Designing an antibody Fv against an Mrr-like N-terminal domain protein

The target is a bacterial restriction system protein, described as Mrr-like N-terminal domain-containing: MIKREELQDWVIAALKESGGSASIAEVARHIWINHENDLLASGELFFTWQYDMRWACTRLRERNIVQAAAESKRGIWTLSRL

The starting Fv, numbered sequentially along each chain: VH: QVQLVQSGAEVKKPGASVKVSCKASGYTFTKYLMHWVRQAPGQGLEWMGYIYPKTGLAKYNEKFKGKATMTSDTSASTAYMELSSLRSDDTAVYYCARQDPIKNIIDYWGQGTTVTVSS VL: DIVMTQSPSTLSASVGDRVTITCKASQSLYGTFAWYQQKPGKAPKLLISDGGERASGVPSRFSGSGSGTEFTLTISSLQPDDFATYFCQQLAPGIVTFGQGTKLEIK

In silico complex, binder last:
Amino acid sequence: MIKREELQDWVIAALKESGGSASIAEVARHIWINHENDLLASGELFFTWQYDMRWACTRLRERNIVQAAAESKRGIWTLSRL
Amino acid sequence: QVQLVQSGAEVKKPGASVKVSCKASGYTFTKYLMHWVRQAPGQGLEWMGYIYPKTGLAKYNEKFKGKATMTSDTSASTAYMELSSLRSDDTAVYYCARQDPIKNIIDYWGQGTTVTVSS
Amino acid sequence: DIVMTQSPSTLSASVGDRVTITCKASQSLYGTFAWYQQKPGKAPKLLISDGGERASGVPSRFSGSGSGTEFTLTISSLQPDDFATYFCQQLAPGIVTFGQGTKLEIK
Repeated sequence: MIKREELQDWVIAALKESGGSASIAEVARHIWINHENDLLASGELFFTWQYDMRWACTRLRERNIVQAAAESKRGIWTLSRL
Repeated sequence: QVQLVQSGAEVKKPGASVKVSCKASGYTFTKYLMHWVRQAPGQGLEWMGYIYPKTGLAKYNEKFKGKATMTSDTSASTAYMELSSLRSDDTAVYYCARQDPIKNIIDYWGQGTTVTVSS
Repeated sequence: DIVMTQSPSTLSASVGDRVTITCKASQSLYGTFAWYQQKPGKAPKLLISDGGERASGVPSRFSGSGSGTEFTLTISSLQPDDFATYFCQQLAPGIVTFGQGTKLEIK
């Protein structure tokens, strides 16, 4: 059973596959193409995943895995250098 | 050219049911969500819910649970919305509207179907 | 409950005027925000999507801005075809919420 916490991993995977940086729409496309069936099987996540994806990015920024909004172009998510 | 063509106007008595259709063309019907939105005379837009035609999964505004039923026929590229136990305050124009699940945007609307409920 | 509040509710203006319509959400839902135009007897039409992107065929005099809980629609030089009702909308988790509408009338 897929839970909302999985979206953090899916966001990371989308960013890695995009060379470390992507627009929100590009991340959403990657998630939809690769995880549509997982979302459908989750029940609730199918209805909420766009929100949960954005919430996941906020969590990843708090963890310093994704660059802070102030360090990024508007509407672009970028993996932090570690 | 994306088109959503809805069924014609309906006049109903209280207590009856109505089923509105929305035929889609110009895109792959099963790849997009279909919303239903109503607008009472002189009022704003009220979201009723949506269906995902690929699976038949539907999400309803709580207000319309038990009142509205959303279905689709993928072979006819047509979405349906049925209202039961009609009351006079169900008099409205009913729109279907397509959502791109990736862009998360409702981008195309049907022309609307007027449902009038009167004794 | 999430509420989208537009201001003003009615706006009277003349051809050539610059007009601004504001939409405020009661809280941020991380949803997608859009502006729609509706003429009497017609379905709503998408004008501006998230990030200020104009829909195909929408004139450049229409622009959208804002983020978080406050969004604006601006028409830089009002044309006769622009007198209509405008709705903001947020597509949020499991729910769609519309503003109450702003009727733009000829002065």

All structures and binding changes here come from a model's predictions for each variant, not from measurement.

Q: What does changing heavy-chain proline 101 to leucine do?

A: Predicted affinity falls, and the starting design remains the parent. Like proline, leucine rests against target Trp32 and makes a backbone hydrogen bond to Gln50. It adds no new partner, while light-chain Gly94 loses its backbone bond to target Phe47, which may account for the drop.

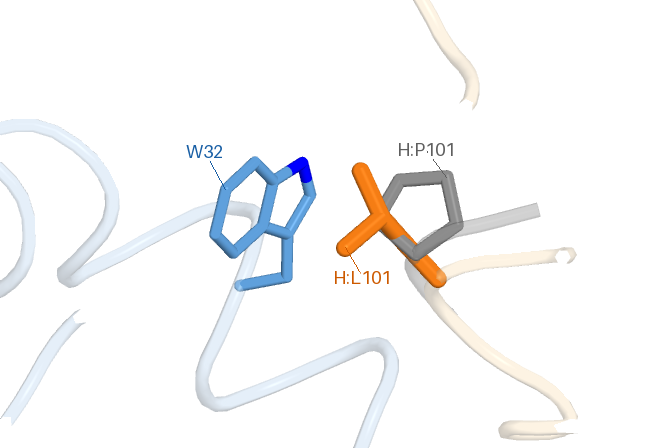
Heavy-chain proline 101 to leucine beside target Trp32, with the old side chain gray, the new one orange and the target blue. These views use one predicted model apiece and draw its polar contacts as dashes; a bond that most other predictions lack is treated as absent in the text.

Q: What about heavy-chain proline 101 to isoleucine, isoleucine 102 to phenylalanine and asparagine 104 to glycine?

A: Predicted affinity decreases, so the parent stays. Phe102 reaches target Ala28 but gives up the backbone hydrogen bond to Gln50, which Gly104 only grazes. Light-chain Tyr30 gains target Trp55 and Thr58, while light-chain Gly94 again loses its bond. The added packing apparently cannot repay these losses.

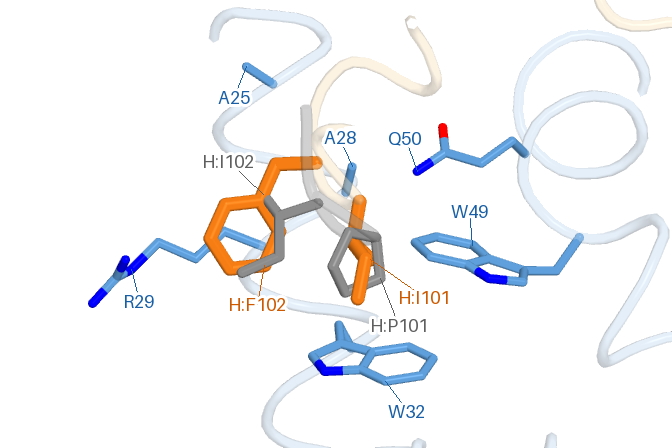
Heavy-chain isoleucine 102 to phenylalanine and proline 101 to isoleucine, near target Ala28, Arg29, Trp32 and Gln50.

Q: How does heavy-chain leucine 33 to aspartate fare?

A: Predicted affinity falls sharply, and the mutation is dropped. Leu33, in CDR-H1, only brushes target Phe46, and the variant cannot be placed reliably on the target. A charge beside that aromatic ring may be costly to bury.

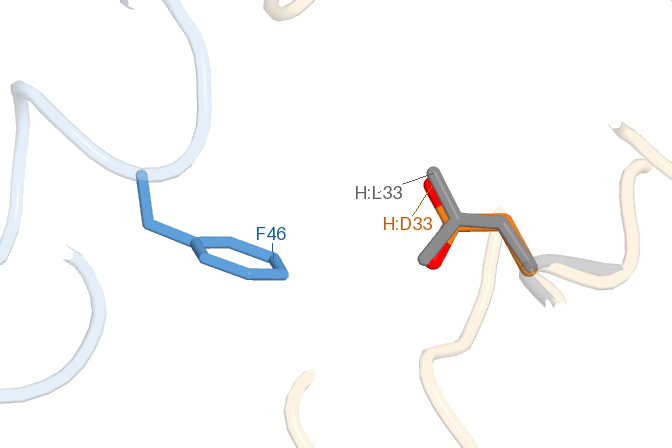
Heavy-chain leucine 33 to aspartate beside target Phe46, overlaid on the parent's pose.

Q: What follows from heavy-chain leucine 33 to tyrosine and asparagine 104 to valine, with light-chain tyrosine 30 to valine?

A: There is a large decrease in predicted affinity, and the parent is kept. Heavy-chain Tyr33 meets target Phe46 and hydrogen bonds to Gln50. Heavy-chain Val104 still touches that glutamine, but Ile102 loses its bond to it. In CDR-L1, valine gives up nearly all of tyrosine's packing against target Tyr51 and Arg54, a plausible contributor.

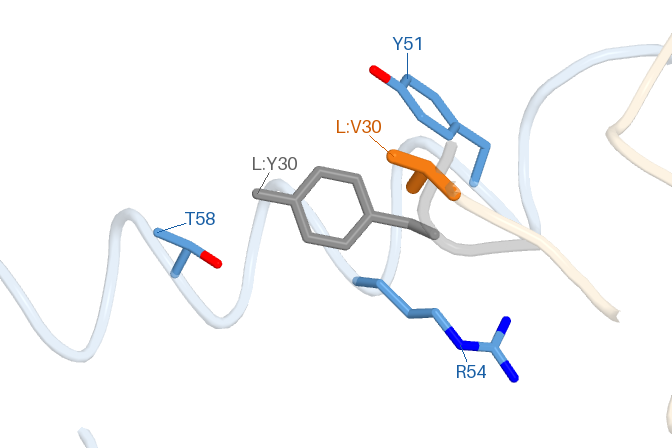
Light-chain tyrosine 30 to valine, with target Tyr51, Arg54 and Thr58.

Q: What happens with heavy-chain isoleucine 102 to leucine?

A: Predicted affinity falls steeply, so isoleucine stays. In the parent it lies against target Arg29 and Trp32, its backbone bonded to Gln50. The variant has no dependable pose. Isoleucine's branch next to the backbone may help shape CDR-H3 for this surface.

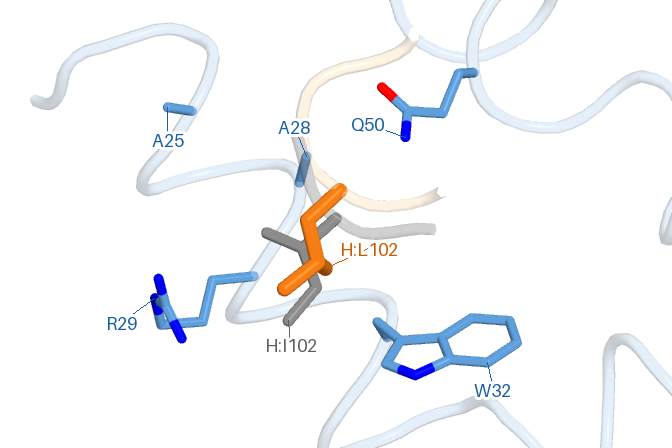
Heavy-chain isoleucine 102 to leucine, near target Arg29, Trp32 and Gln50.

Q: And light-chain threonine 32 to isoleucine?

A: Predicted affinity rises, and this variant becomes the parent. Threonine hardly reaches target Arg54, whereas isoleucine packs against both Arg54 and Tyr51. Nearby, light-chain Tyr30 gains target Trp55. The larger nonpolar side chain seems to seat CDR-L1 more fully against this helix.

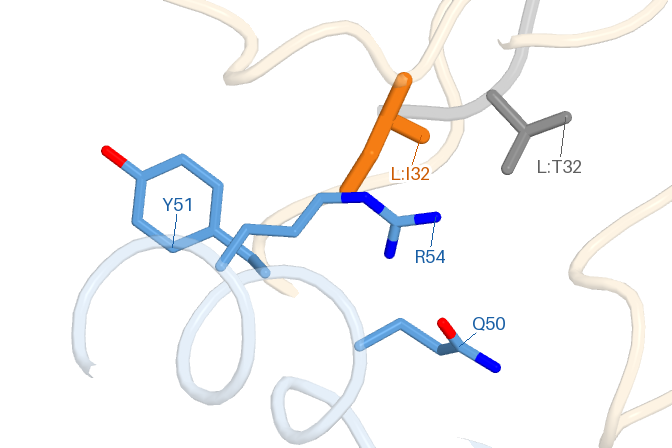
Light-chain threonine 32 to isoleucine, with target Gln50, Tyr51 and Arg54.

Q: What comes of heavy-chain alanine 58 to arginine and proline 101 to aspartate, plus light-chain tyrosine 30 to proline?

A: Predicted affinity decreases greatly, and none is retained. No reliable pose emerges, so only the old contacts offer clues. Charges replace nonpolar residues near target Phe47 and Trp32, and the ring covering target Tyr51, Arg54 and Trp55 disappears. Any of these could matter.

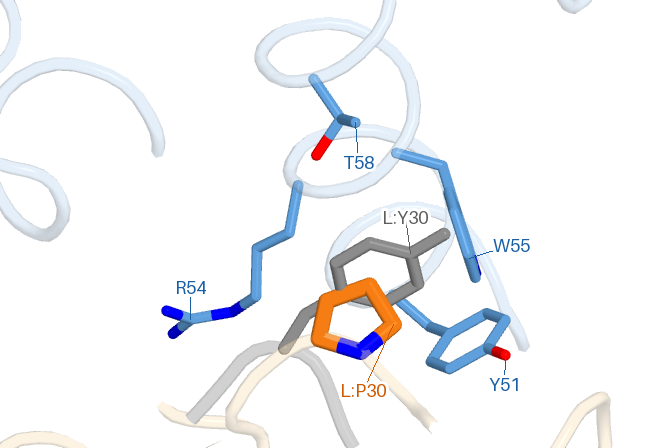
Light-chain tyrosine 30 to proline, with target Tyr51, Arg54, Trp55 and Thr58.

Q: How do heavy-chain tyrosine 52 to isoleucine, leucine 57 to isoleucine and alanine 58 to tyrosine do together?

A: Predicted affinity falls far below that of the parent, which stays. There, Tyr52 contacts target Trp32, Leu40 and Phe46 and hydrogen bonds to Glu36, while Leu57 covers target Phe46 and Phe47. Reshaping CDR-H2 probably spoils this fit, though the variant's placement is too uncertain to show how.

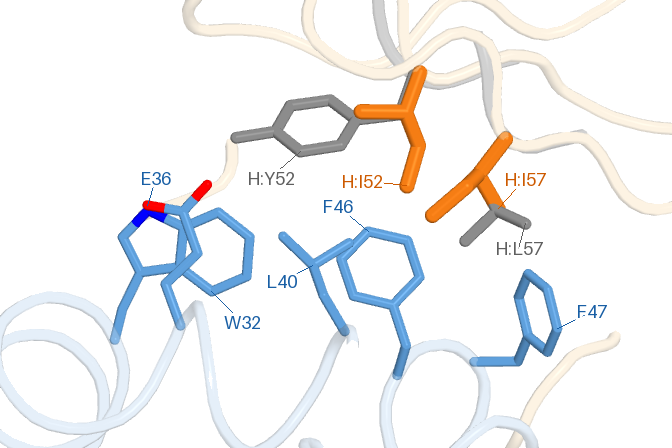
Heavy-chain tyrosine 52 to isoleucine and leucine 57 to isoleucine, overlaid on the parent's pose near target Trp32, Glu36, Leu40, Phe46 and Phe47.

Q: What about heavy-chain proline 101 to isoleucine, with light-chain isoleucine 32 to threonine and phenylalanine 33 to tyrosine?

A: Predicted affinity increases, and all three pass into the new parent. Ile101 keeps proline's contacts, the restored Thr32 touches target Arg54 but lets go of Tyr51, and Tyr33 has no lasting target contact. The gains lie elsewhere: heavy-chain Ile102 reaches target Ala28, light-chain Tyr30 reaches target Thr58, and the light-chain Ser28 backbone bonds to target Tyr51. The loops may settle differently, but no single mutation can be credited.

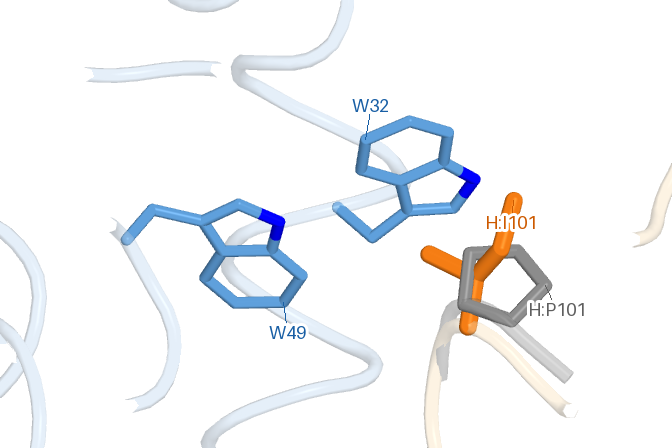
Heavy-chain proline 101 to isoleucine, with target Trp32 and Trp49.

Q: What is the effect of heavy-chain leucine 33 to phenylalanine and isoleucine 105 to leucine, with light-chain glycine 51 to aspartate?

A: Predicted affinity falls, leaving the parent in place. Phe33 now packs against target Phe46, residue 105 still lacks a steady contact, and Asp51 preserves the backbone hydrogen bond to target Arg74. These contacts do not explain the decline.

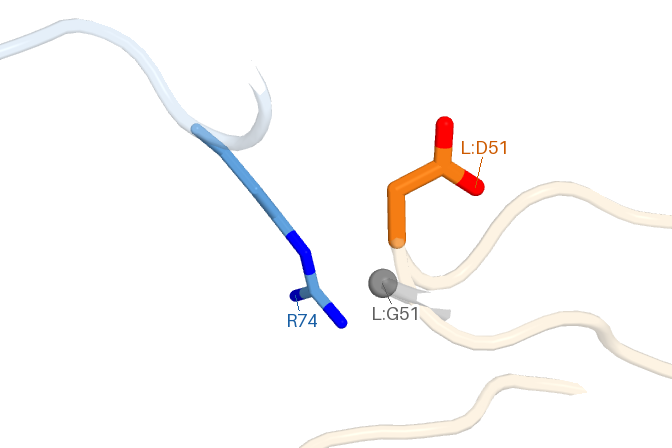
Light-chain glycine 51 to aspartate beside target Arg74.

Q: How about heavy-chain lysine 54 to asparagine and asparagine 104 to leucine, with light-chain glycine 94 to tyrosine?

A: A steep fall in predicted affinity rules this variant out. Target Glu36 loses its salt bridge with Lys54 and its hydrogen bond with heavy-chain Tyr52. Leu104 still meets target Gln50. Tyr94 trades the backbone bond to target Phe47 for packing against Phe47 and Thr48, and light-chain Ser28 loses its bond too. Extra bulk seems a poor substitute for these polar links.

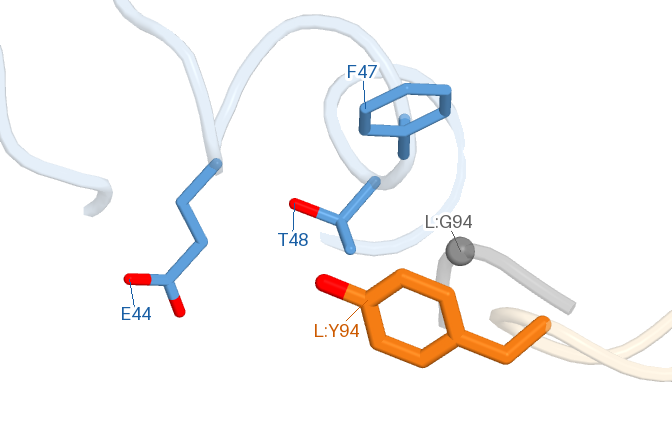
Light-chain glycine 94 to tyrosine, with target Glu44, Phe47 and Thr48.

Q: What does heavy-chain tyrosine 52 to aspartate do?

A: Predicted affinity decreases sharply, and tyrosine is kept. The variant has no trustworthy pose. Aspartate lacks the ring that fits among target Trp32, Leu40 and Phe46, and its charge would probably repel Glu36, tyrosine's hydrogen bond partner.

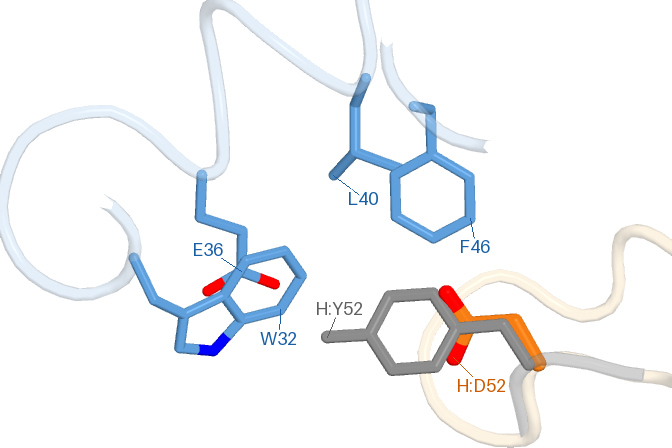
Heavy-chain tyrosine 52 to aspartate, overlaid on the parent's pose near target Trp32, Glu36, Leu40 and Phe46.

Q: What results from heavy-chain glutamine 99 to asparagine and isoleucine 101 to leucine, with light-chain glycine 51 to threonine?

A: The parent holds, as predicted affinity decreases. Residue 99 has no stable target contact either way, Leu101 keeps target Trp32 and Gln50, and Thr51 keeps target Arg74. Heavy-chain Leu57, however, slips off target Phe47. The cause is unclear, although leucine at 101 also lowers predicted affinity in the starting design.

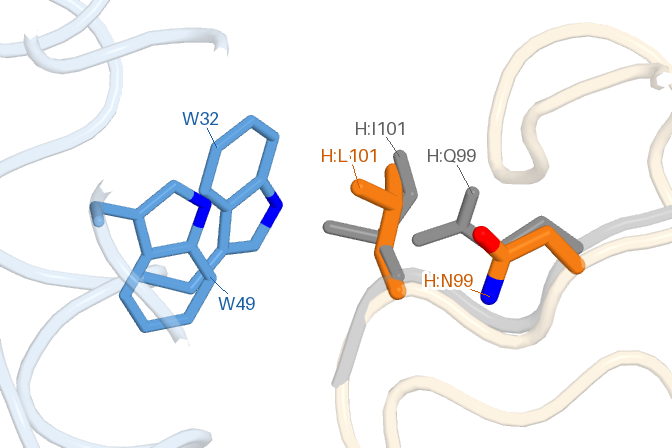
Heavy-chain isoleucine 101 to leucine and glutamine 99 to asparagine, with target Trp32 and Trp49.

Q: And heavy-chain leucine 57 to aspartate, with light-chain tyrosine 30 to asparagine and glycine 51 to alanine?

A: Predicted affinity falls a long way, and the set is discarded. Asp57 abandons target Phe46 and Phe47. Asn30 bonds to the backbone of target Arg54 and keeps Trp55 but loses Tyr51 and Thr58. Backbone bonds from light-chain positions 51 and 64 to target Arg74 vanish, as does that of Ser28 to target Tyr51. The damage is probably shared between the chains.

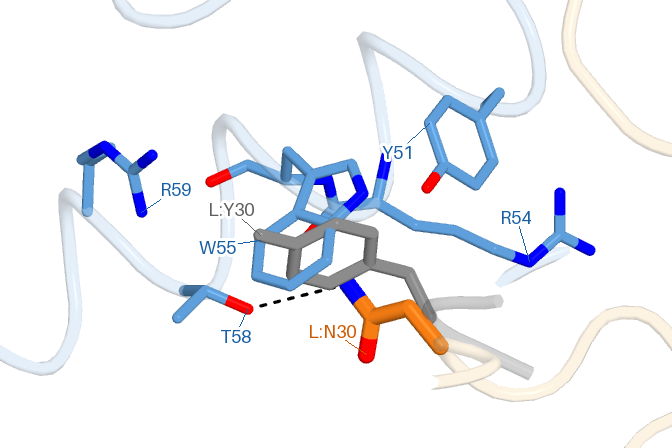
Light-chain tyrosine 30 to asparagine, near target Tyr51, Arg54, Trp55 and Thr58.

Q: What happens with heavy-chain leucine 33 to glycine and isoleucine 105 to threonine, plus light-chain proline 93 to arginine?

A: Predicted affinity rises, making this the parent. In CDR-L3, Arg93 gives up target Thr48 but adds a hydrogen bond to Tyr51 while still lying against it. Neither heavy-chain residue holds a steady target contact. Heavy-chain Ile102 leaves target Ala28, and light-chain Ser28 and Gly64 lose their backbone bonds, so those contacts appear dispensable. The new bond may help, but its effect cannot be separated from the heavy-chain mutations.

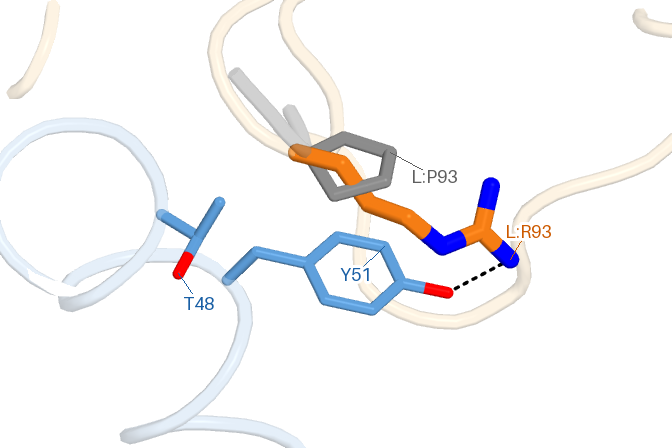
Light-chain proline 93 to arginine, with target Thr48 and Tyr51.

Q: How does heavy-chain tyrosine 52 to serine fare?

A: Predicted affinity decreases greatly, and the parent stands. Serine touches target Phe47 but loses Trp32, Leu40, Phe46 and the bond to Glu36. Heavy-chain Lys54 picks up target Leu40, while light-chain Tyr30 and Ala92 lose target Thr58 and Tyr51, respectively. A hydroxyl without the ring apparently cannot span this site.

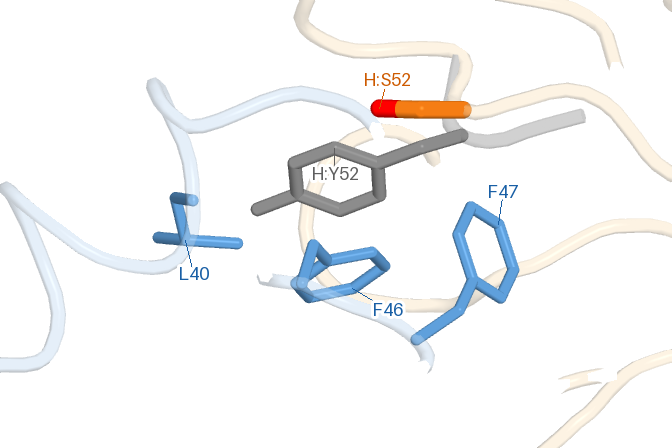
Heavy-chain tyrosine 52 to serine near target Leu40, Phe46 and Phe47, with the parent overlaid on the variant's pose.

Q: Which design is best overall?

A: It carries heavy-chain leucine 33 to glycine, proline 101 to isoleucine and isoleucine 105 to threonine, with light-chain phenylalanine 33 to tyrosine and proline 93 to arginine. Its predicted affinity is far above the starting design's, and its interface is modelled with confidence.

Its sequence: VH: QVQLVQSGAEVKKPGASVKVSCKASGYTFTKYGMHWVRQAPGQGLEWMGYIYPKTGLAKYNEKFKGKATMTSDTSASTAYMELSSLRSDDTAVYYCARQDIIKNTIDYWGQGTTVTVSS VL: DIVMTQSPSTLSASVGDRVTITCKASQSLYGTYAWYQQKPGKAPKLLISDGGERASGVPSRFSGSGSGTEFTLTISSLQPDDFATYFCQQLARGIVTFGQGTKLEIK

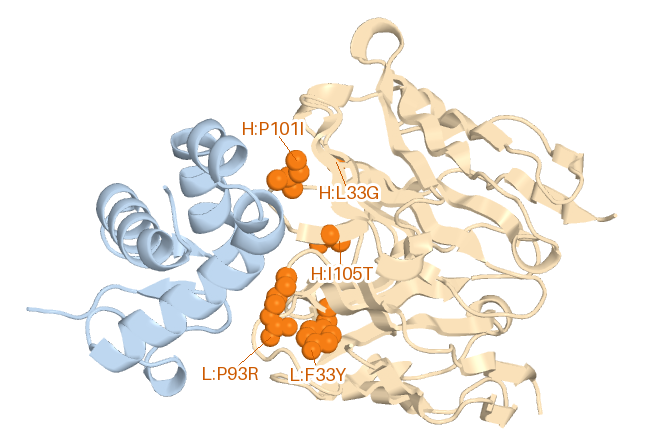
The whole final complex, with the target pale blue, the binder pale orange and side chains that differ from the start as orange spheres.

Q: What does this target want from a binder?

A: The predictions favor nonpolar packing on its helices, secured by polar links. In the heavy chain, that means Tyr52 among target Trp32, Leu40 and Phe46, a positive Lys54 paired with target Glu36, and a hydrophobic Leu57 on target Phe46. Heavy-chain Tyr50 and Lys59 cover target Phe47. CDR-H3 does best with isoleucine at 102 and isoleucine or proline at 101, lying against target Trp32 with their backbones bonded to Gln50.

In the light chain, the predictions favor a broad aromatic Tyr30 across target Tyr51, Arg54, Trp55 and Thr58. The best design also pairs light-chain Asp50 with target Arg54 and Arg93 with target Tyr51, while glycines 51 and 94 make backbone bonds to target Arg74 and Phe47. Several of these preferences rest on modelled contacts or combined mutations alone.

The clearest things to avoid are small side chains at heavy-chain 52, aspartate at heavy-chain 33, and leucine at heavy-chain 101 or 102. Variants that shrink light-chain Tyr30 or put a ring at heavy-chain 33 also lose predicted affinity, though always alongside other mutations.